Engineer: The target is prefoldin subunit 4 from Ascarididae, part of a chaperone complex that hands unfolded proteins on to a folding machine. The sequence may be only one domain of it. The binder is a 75-residue minibinder.
Target: MNASSPVLKPQVTAEDQELINRFARLHQKSTELSEKLHSRTTEVNNLIDASDELLLLDEEDTARIPFKIGSVFVMYDQESMEEKLDRMKKELNMEINAITETNDKLQSEMAELKSRLYAKFGDSINLETEKDD
Starting binder: MRMVIIIDKDNAELVVDDSVSDEAKRRGLRVVAKIFGLEEDDKEELAKAVIKGARIRIRRDGDVIVVDVEYPDEQ

Predicted starting complex, target first:
């Protein structure tokens, strides 16, 4: 029979494995929220660009003709369009704020888990997220 | 002179008649295209279509942007 080898590093307990698994789940969720945050931020920037383009339209070039399309009453009016774009921006900014708040909480818990696991296992584990700011 | 722009979160439609200047047609298309983040090459093609009298409908279907270009029928 082989002689036992020295044990040079801490054993991973079931409790430690649960913490590692939780870190992985939080990391995946944070990645998903970051992607969503990027998408919503891009949408807001697109709306800002569209608002700037809208300001360049001359009222003479657009029909201000009231008419009904199906059950929808629509007309181009720069003031009404600006209000609609502003509402869309506000709704997206509210969503961005909610995502940011949730992601900040996830990042705080991940940092705590990371600190505990690195204190016990040192360089035998890797919990770095890789993604830089 | 008439340009109709219909926008909500997931849909846009642009309808213009021939009395609208080509510059205004391009700008109206750019407003709608910027909202949905279309690429520059697509914006140019759609602007050409609008100038030729096409109706543009854009809808968001999940992660995909669907663009319909519809010319008035010659009869």
């Amino acid at each position: 029979m082989n002689a036992s080898s020295p044990v040079l590093k801490p054993q991973v307990t079931a409790e430690d494995q649960e913490l590692i698994n939780r870190f992985a789940r939080l990391h995946q969720k944070s990645t998903e929220l970051s992607e969503k945050l990027h998408s919503r931020t891009t949408e807001v920037n697109n709306l800002i660009d569209a608002s700037d383009e809208l300001l360049l339209l001359d009222e003479e070039d657009t029909a201000r003709i009231p008419f009904k399309i199906g059950s929808v009453f629509v007309m181009y009016d720069q003031e009404s369009m600006e209000e609609k774009l502003d509402r869309m921006k506000k709704e997206l900014n509210m969503e961005i704020n909610a995502i940011t708040e949730t992601n900040d909480k996830l990042q705080s818990e991940m940092a705590e888990l990371k600190s505990r696991l690195y204190a016990k296992f040192g360089d035998s584990i890797n919990l770095e997220t890789e993604k830089d700011d | 002179m008439r340009m109709v722009i219909i926008i909500d979160k997931d849909n846009a439609e642009l309808v213009v008649d021939d009395s609208v200047s080509d510059e205004a047609k391009r700008r109206g298309l750019r407003v709608v295209a910027k909202i949905f983040g279309l690429e520059e090459d697509d914006k140019e093609e759609l602007a050409k279509a609008v100038i030729k009298g096409a109706r543009i409908r854009i809808r968001r279907d999940g992660d995909v942007i669907v663009v319909d270009v519809e010319y008035p029928d010659e009869q």
What does the site look like?

Analyst: It is mostly helical, running from Arg40 to Asp61 and from Met81 to Glu95, with Leu57 and Met75 in loops. Greasy residues such as Leu47, Leu54, Leu85 and Met88 sit among acidic ones such as Glu43, Glu53 and Glu95. The binder meets it with its first strand and first helix. Every structure and binding effect discussed here is a model's estimate; no experiment has tested them.

Engineer: Start with R27L, in the binder's first helix. Arg27 forms a salt bridge with target Glu53 and packs against Leu56 and Leu57. Is the mutant an improvement over the starting design for binding the target?

Analyst: No, it's a predicted step backward, so the starting design stays the current lead. The model finds no trustworthy placement for Leu27, so its contacts can't be read. Leucine is greasy but uncharged, and losing the positive charge near Glu53 probably hurts.

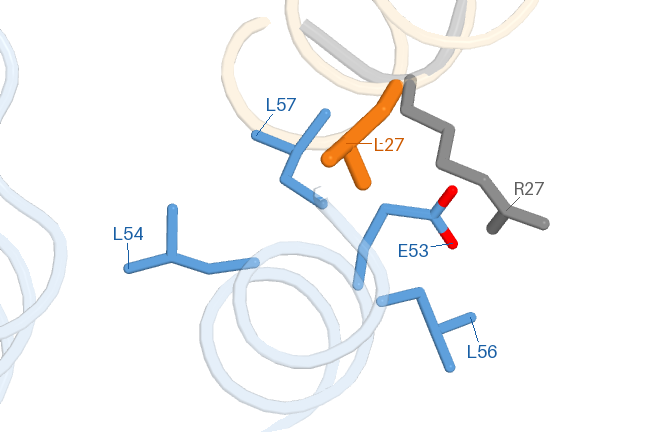
R27L near target residues Glu53, Leu54, Leu56 and Leu57: old side chain gray, new one orange, target blue. Here and below, any dashes link polar atoms that lie close in one sampled model; the text follows the consensus of the predictions, so the two can differ.

Engineer: Now M1N + R27K + V31K. Met1 only grazes the target around Asp61 to Ile65, Arg27 has the contacts just described, and helix residue Val31 packs against Glu53 and Leu54. Could this weaken the interaction with the target?

Analyst: Yes, it likely weakens it, and the lead is unchanged. Again the modelled placement is unreliable. Lysine at 31 may suffer from putting a charge beside Leu54, but the three substitutions can't be separated here.

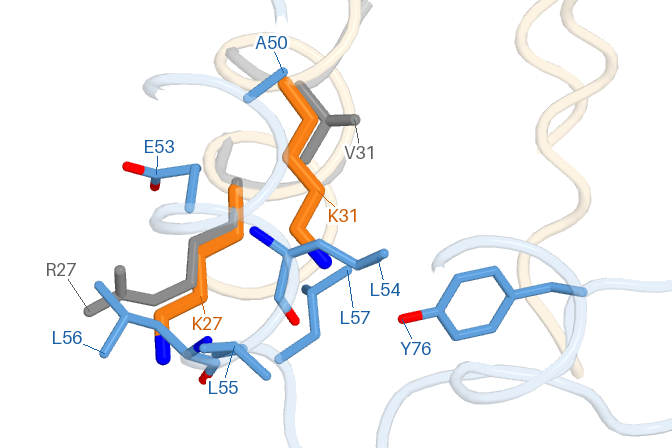
V31K and R27K, laid onto the earlier pose, near target residues Glu53, Leu54, Leu56 and Leu57.

Engineer: I'm deciding whether to order the R2Y + A24E + R27I mutant. Arg2, in the leading loop, packs on Ala63 and Phe67; Ala24, in the first helix, packs on Asp61; Arg27 is as before. Does it bind better or worse than the current lead?

Analyst: Worse; binding is predicted to drop, and the lead stands. No dependable contacts emerge. One plausible factor is charge: two arginines go and a glutamate arrives near Asp61, at a site rich in acids. Which substitution matters most is unknown.

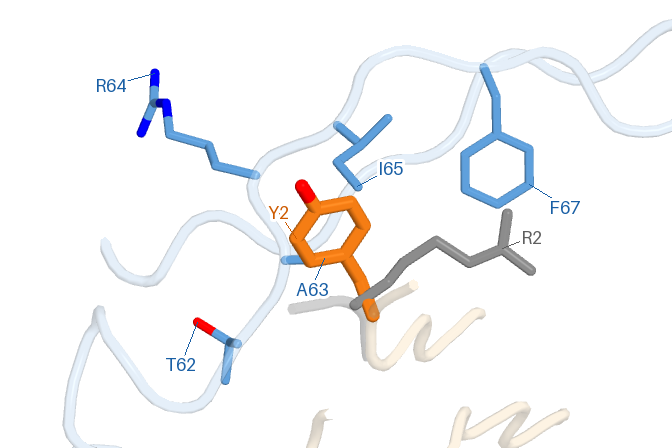
R2Y, laid onto the earlier pose, near target residues Ala63, Arg64 and Phe67.

Engineer: Comment on whether R2G + A24F favours or disfavours binding, given those same contacts for Arg2 and Ala24.

Analyst: It does neither, by prediction, so the current lead is kept. Gly2 has no steady contact, while Phe24 reaches Leu57 as well as Asp61. The binder shifts: Arg27 gains a salt bridge with Glu60 but leaves Leu56, and Ile7 leaves Met88. Gains and losses may simply offset each other.

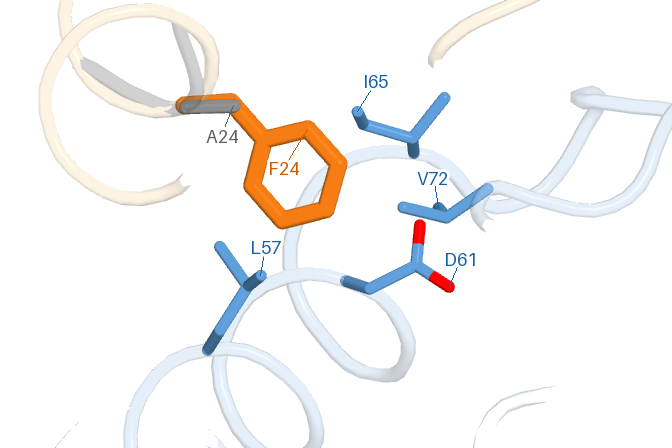
A24F, with the old binder laid onto the new pose, near target residues Leu57, Asp61, Ile65 and Val72.

Engineer: Next is K9R, in the loop after the first strand. Lys9 has no steady target contact. Is this mutant an improvement over the current lead?

Analyst: Yes, a predicted improvement, and K9R is carried forward. Arg9 forms salt bridges with Glu43 and Glu95, though it also sits near the like-charged Arg40. The two acidic partners probably outweigh that repulsion.

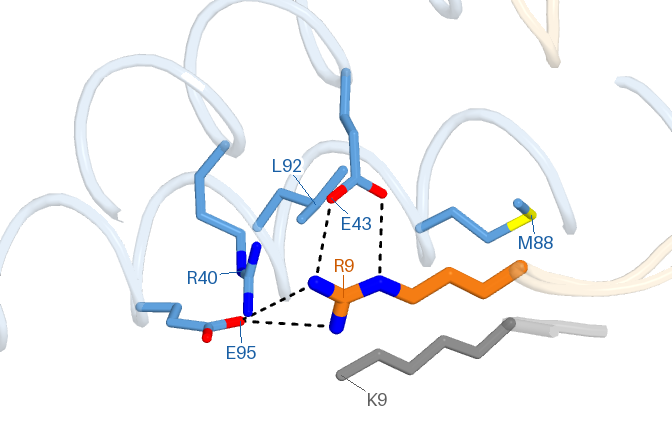
K9R near target residues Arg40, Glu43, Met88, Leu92 and Glu95.

Engineer: Could V20L weaken the interaction? Val20 is in a loop and has no steady contact with the target.

Analyst: Unlikely; it should stay similar, so the lead doesn't change. Leu20 makes no steady contact either. Elsewhere, Ile7's backbone hydrogen-bonds to Lys84 and Arg9 packs on Leu92, without a predicted net gain. A residue away from the interface has little direct leverage.

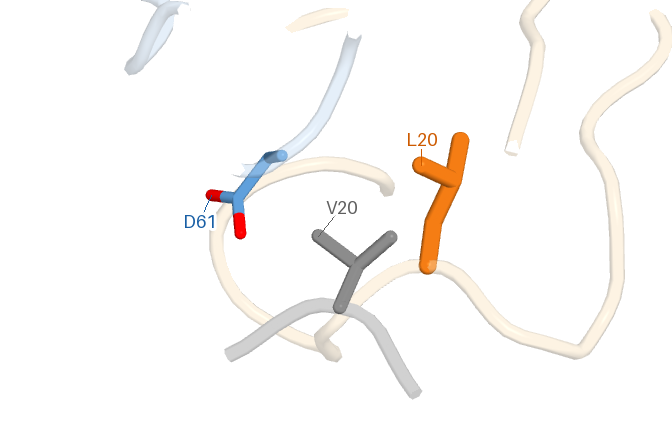
V20L, with target residue Asp61.

Engineer: I'm deciding whether to order I35A + K48E. Ile35, in the first helix, packs on Leu47, Ala50 and Leu85; Lys48, in the second helix, touches nothing on the target. Better or worse than the current lead?

Analyst: Better; binding is predicted to improve, and both substitutions are carried forward. Ala35 only grazes Asn46, Leu47 and Ala50, and Glu48 stays clear of the target. Meanwhile Val4 packs on Phe67, Ile6 on Tyr76, and Ile7's backbone hydrogen-bonds to Lys84. The smaller side chain may let the strand settle closer, but the pair was tried together, so neither earns sole credit.

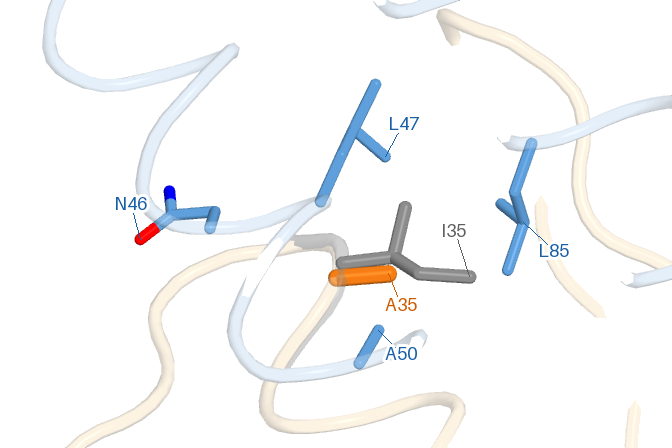
I35A near target residues Asn46, Leu47, Ala50 and Leu85.

Engineer: Comment on whether I5D + A35L + F36W favours or disfavours binding. Ile5, in the first strand, lightly touches Leu54, Leu57, Tyr76 and Met81; Ala35 has the light contacts you just gave; Phe36 grazes Asn46.

Analyst: It strongly disfavours binding in the predictions, and the lead holds. There is no reliable placement to read. A charged aspartate among greasy neighbours is a likely problem, though the bulkier residues at 35 and 36 could share the blame.

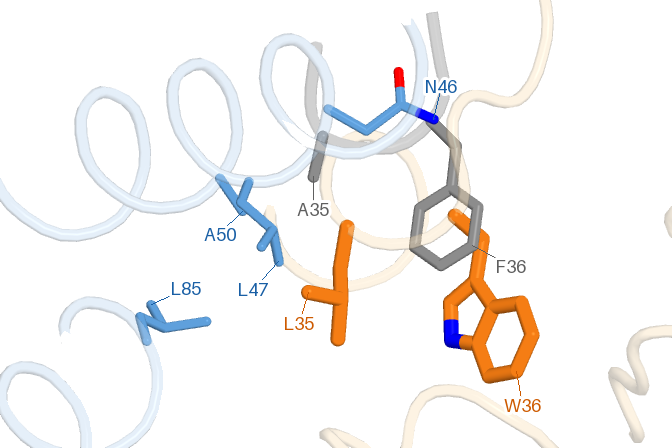
A35L and F36W near target residues Asn46, Leu47, Ala50 and Leu85.

Engineer: Then take position 5 alone, with I5S. The old contacts are the same light ones. Is it an improvement over the current lead?

Analyst: No, it's a large predicted step backward, and the lead is retained. Ser5 only brushes Met81 and Lys84, and the binder shifts. Val4 and Ile6 move onto Met81, giving up Phe67 and Tyr76, and Met3 loses its backbone bond with Asp61. A small polar side chain probably suits this greasy spot poorly.

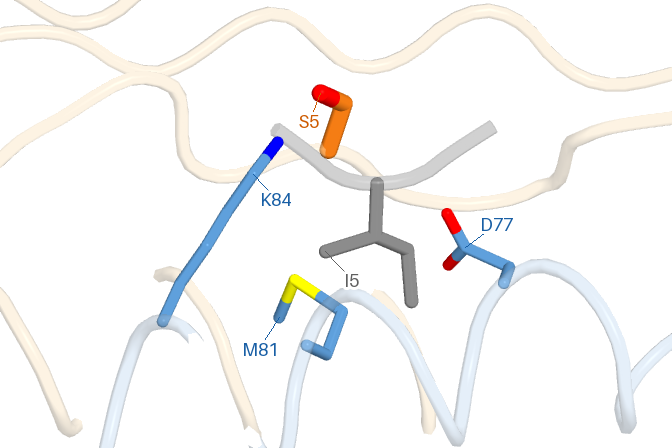
I5S, with the old binder laid onto the new pose, near target residues Asp77, Met81 and Lys84.

Engineer: Could I5M + I6S + V32L weaken the interaction? Ile5 is as before, its strand neighbour Ile6 packs on Tyr76, and Val32, in the first helix, has no steady contact.

Analyst: Unlikely; it should strengthen it, and all three substitutions are carried forward. Met5 packs on Met81, while Ser6 grazes Lys84 and Leu32 grazes Met81. Ile7 now packs on Lys84 and Met88, although its backbone bond to Lys84 goes, as do salt bridges from Asp8 to Lys84 and Arg30 to Glu53. Long, greasy Met5 plausibly helps, but nothing isolates it from its companions.

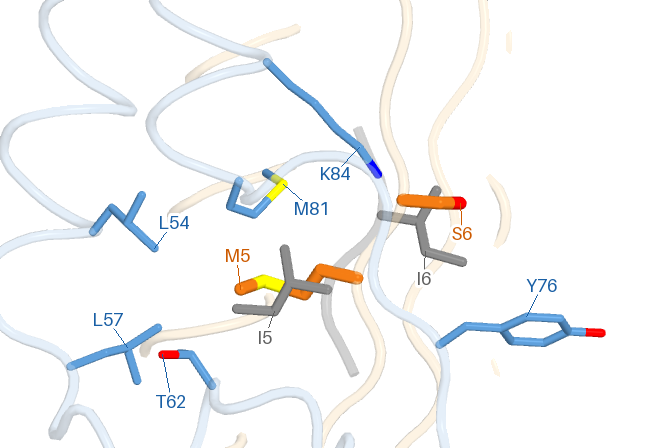
I5M and I6S near target residues Leu54, Leu57, Tyr76, Met81 and Lys84.

Engineer: I'm deciding whether to order R27K, this time alone. Arg27 still bridges to Glu53 and packs on Leu56 and Leu57. Better or worse than the current lead?

Analyst: Worse; binding is predicted to drop, so Arg27 stays. Lys27 pairs with Glu60 instead and keeps only Leu57 as a packing partner, while Arg30 picks up Glu53. The positive charge survives, so charge alone seems insufficient; arginine's larger side chain probably matters too.

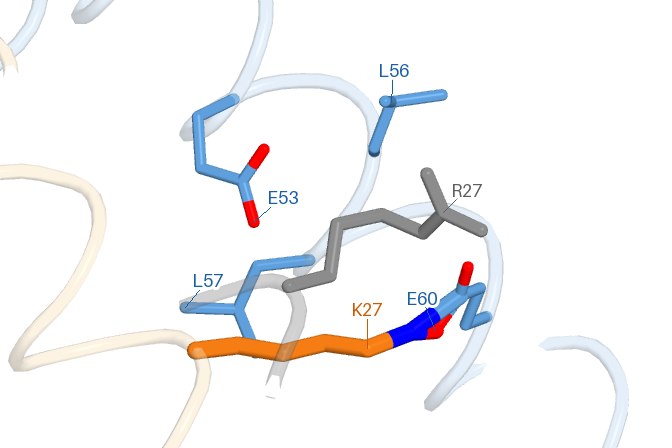
R27K near target residues Glu53, Leu56, Leu57 and Glu60.

Engineer: Comment on whether R9Y + A24H + R30Y favours or disfavours binding. Arg9 bridges to Glu43 and Glu95 and packs on Arg40 and Leu92; Ala24 packs on Asp61; Arg30, in the first helix, packs on Glu53.

Analyst: It disfavours binding, the predictions say, and the lead is unchanged. Tyr9 keeps a hydrogen bond to Glu43 but loses both salt bridges. His24 gains Leu57 and a hydrogen bond to Asp61, and Tyr30 still packs on Glu53. Removing two positive charges from an acidic site is the likeliest cost, though the substitutions aren't separated.

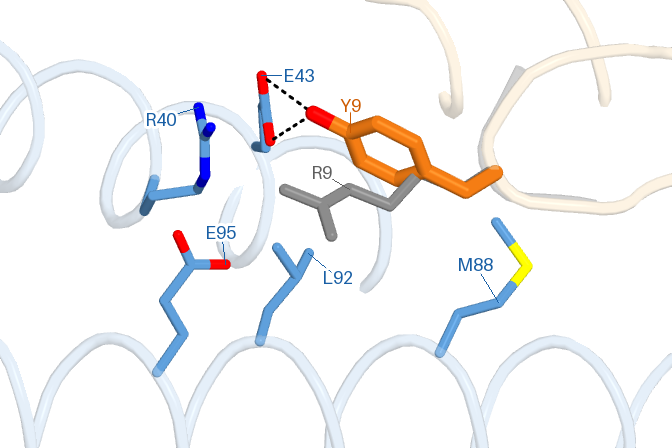
R9Y near target residues Arg40, Glu43, Met88, Leu92 and Glu95.

Engineer: What about R9K + A35V + I51V? Arg9 has the contacts just listed, Ala35 lightly touches Asn46, Leu47 and Ala50, and Ile51, in the second helix, has no steady contact. Is it an improvement?

Analyst: No, it's a large predicted step backward, and the lead remains. Lys9 merely grazes Met88, Val35 packs on Leu47, and Val51 stays clear of the target. The binder shifts, costing Ile7 its packing on Lys84 and Leu85 and Arg60 its salt bridge with Glu43, while Arg30 regains Glu53. Loss of Arg9's acidic partners probably contributes, but the share of each substitution is unclear.

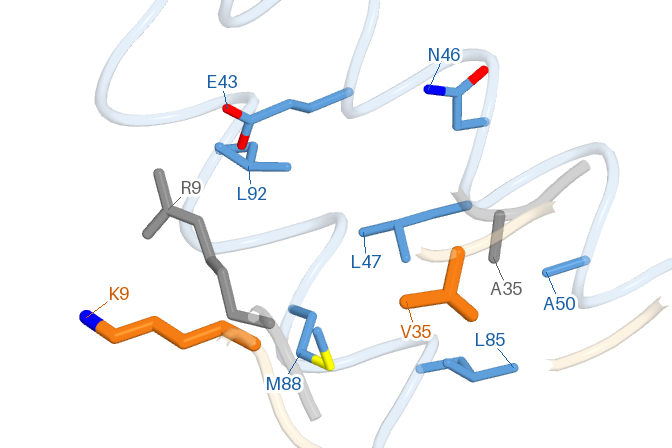
R9K and A35V near target residues Glu43, Leu47, Leu85, Met88 and Leu92.

Engineer: Could V31K by itself weaken the interaction? Val31 packs on Glu53 and Leu54.

Analyst: Yes, it likely weakens it by a wide margin, so valine stays. No trustworthy placement comes out. Even with Glu53 nearby, a charged side chain seems a poor replacement for a greasy one against Leu54.

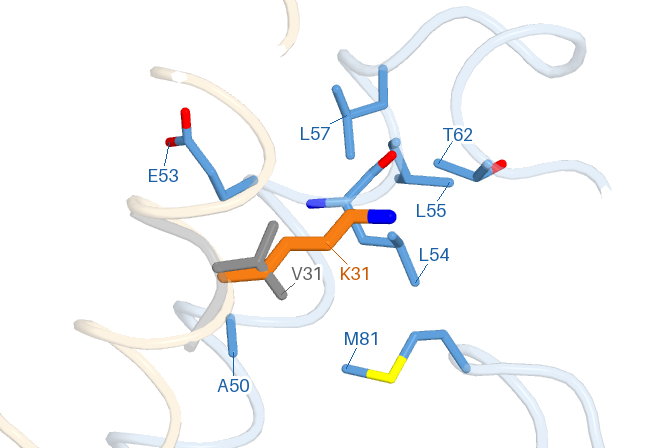
V31K, laid onto the earlier pose, near target residues Ala50, Glu53, Leu54 and Met81.

Engineer: I'm deciding whether to order D8E. Asp8, at the end of the first strand, barely meets Met88. Better or worse than the current lead?

Analyst: Worse; binding is predicted to drop, and Asp8 is kept. Glu8 does gain a salt bridge with Lys84, but the binder shifts and Ile7 loses its packing on Lys84 and Met88. The longer side chain may disturb its neighbour, at a cost the new bridge doesn't repay.

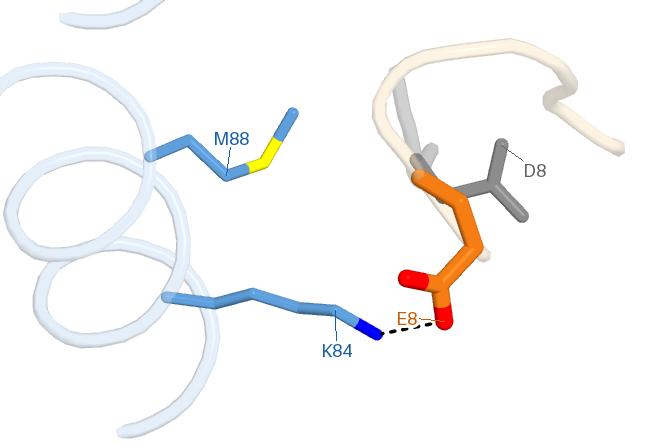
D8E near target residues Lys84 and Met88.

Engineer: Comment on whether R9W + V31M favours or disfavours binding, with Arg9 on its acidic partners and Val31 on Glu53 and Leu54.

Analyst: It strongly disfavours binding, as modelled, and the lead stays put. Trp9 packs on Met88, Glu91 and Leu92, and Met31 adds Ala50 and Met81 to the old contacts. Yet the binder shifts, and Met5 loses Met81 while Ile7 loses Lys84 and Met88. Tryptophan can't replace arginine's charge, a probable factor, though Met31 may contribute.

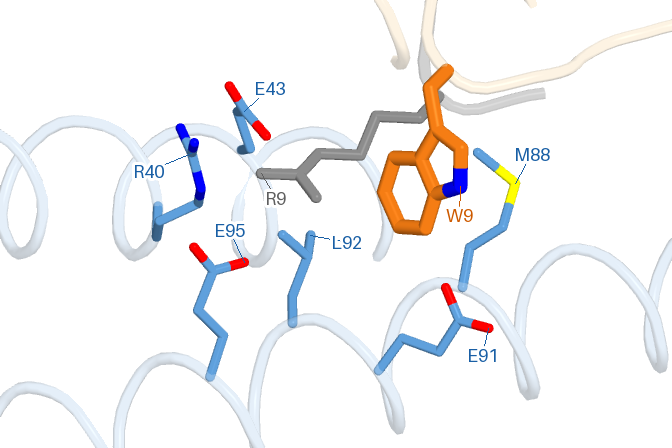
R9W near target residues Arg40, Glu43, Glu91, Leu92 and Glu95.

Engineer: Is M1H + D8V + R9N an improvement? Met1 packs on Asp61, Asp8 grazes Met88, and Arg9 keeps its salt bridges.

Analyst: No, it's a large predicted step backward, with the lead intact. The new contacts can't be read reliably. Uncharged Asn9 can't form Arg9's salt bridges, which probably hurts, but the other two changes remain entangled with it.

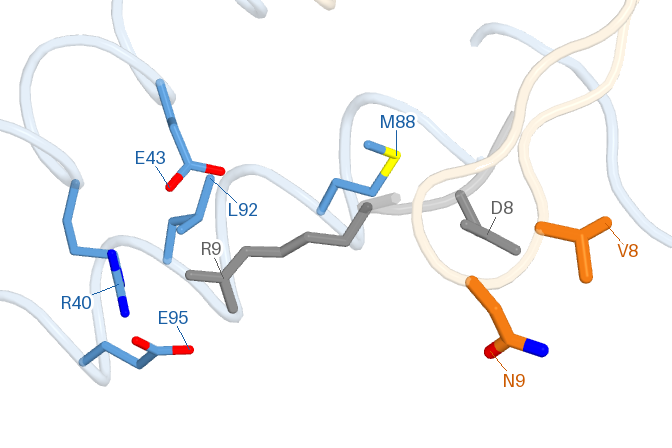
R9N and D8V, laid onto the earlier pose, near target residues Arg40, Glu43, Met88 and Glu95.

Engineer: Could V31L weaken the interaction? It keeps a greasy side chain where Val31 meets Glu53 and Leu54.

Analyst: Yes, it likely weakens it, so Val31 is retained. Leu31 holds both contacts and even adds Ala50, so the contacts don't explain the drop.

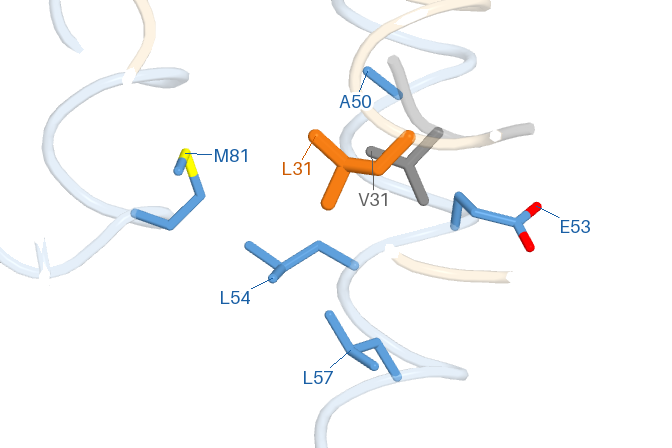
V31L near target residues Ala50, Glu53, Leu54 and Met81.

Engineer: I'm deciding whether to order G28M + V31M + R60H. Gly28, in the first helix, grazes Leu57; Val31 is as before; Arg60, in the third strand, bridges to Glu43. Better or worse?

Analyst: Neither, it's predicted to be about the same, and the lead is not replaced. Met28 packs on Leu57 and Ile65, and Met31 reaches Ala50 and Met81, but His60 loses the bridge and Ile7 leaves Lys84 and Leu85. Added greasy contact may be balancing those losses.

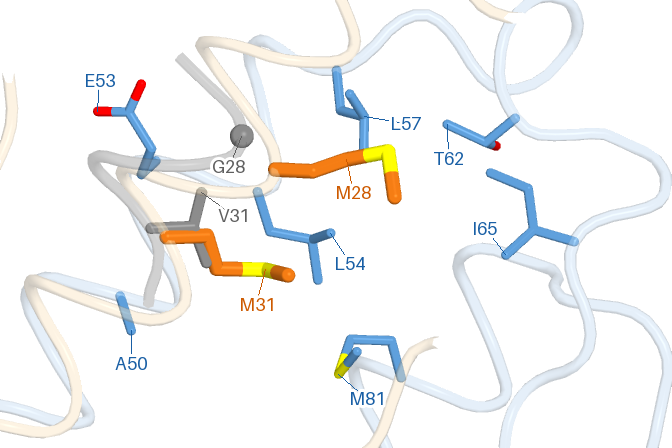
V31M and G28M near target residues Glu53, Leu54, Leu57, Ile65 and Met81.

Engineer: So which design is best overall?

Analyst: The I5M + I6S + V32L mutant, which also carries K9R, I35A and K48E. It is predicted to bind far better than the starting design.
Final binder: MRMVMSIDRDNAELVVDDSVSDEAKRRGLRVLAKAFGLEEDDKEELAEAVIKGARIRIRRDGDVIVVDVEYPDEQ

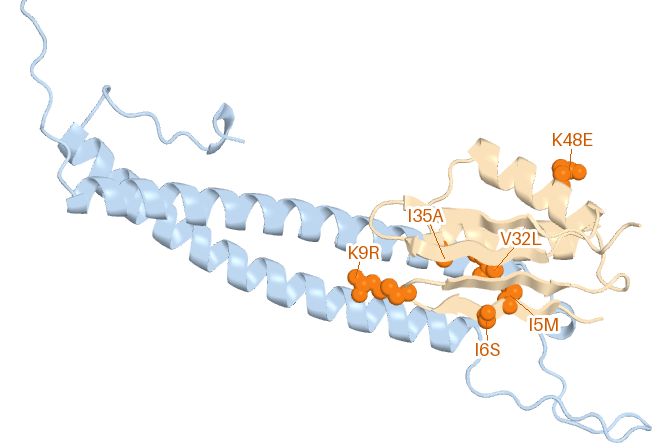
The whole final complex, target pale blue and binder pale orange, with side chains that differ from the start as orange spheres.

Engineer: What does this target want from a binder?

Analyst: The predictions favor arginine at 27, beside Glu53, Leu56 and Leu57: leucine and lysine each fall short alone. They favor arginine at 9, between Glu43 and Glu95. K9R helps by itself, while tyrosine, lysine, tryptophan and asparagine all appear in losing combinations.

Position 31 favors valine against Leu54. Lysine is much worse and leucine worse; methionine gives mixed results in combinations. Position 5 wants a greasy side chain near Met81: serine alone is a large loss, and methionine arrives in a winning trio. Position 35 seems to prefer something small, though every test there came with other changes. Asp8 is better left alone than lengthened to glutamate.

Avoid placing charge or small polar groups in the greasy patches, or stripping positive charge facing the acids. And don't judge by new contacts alone: D8E and V31L both gain one, yet both are predicted to bind worse.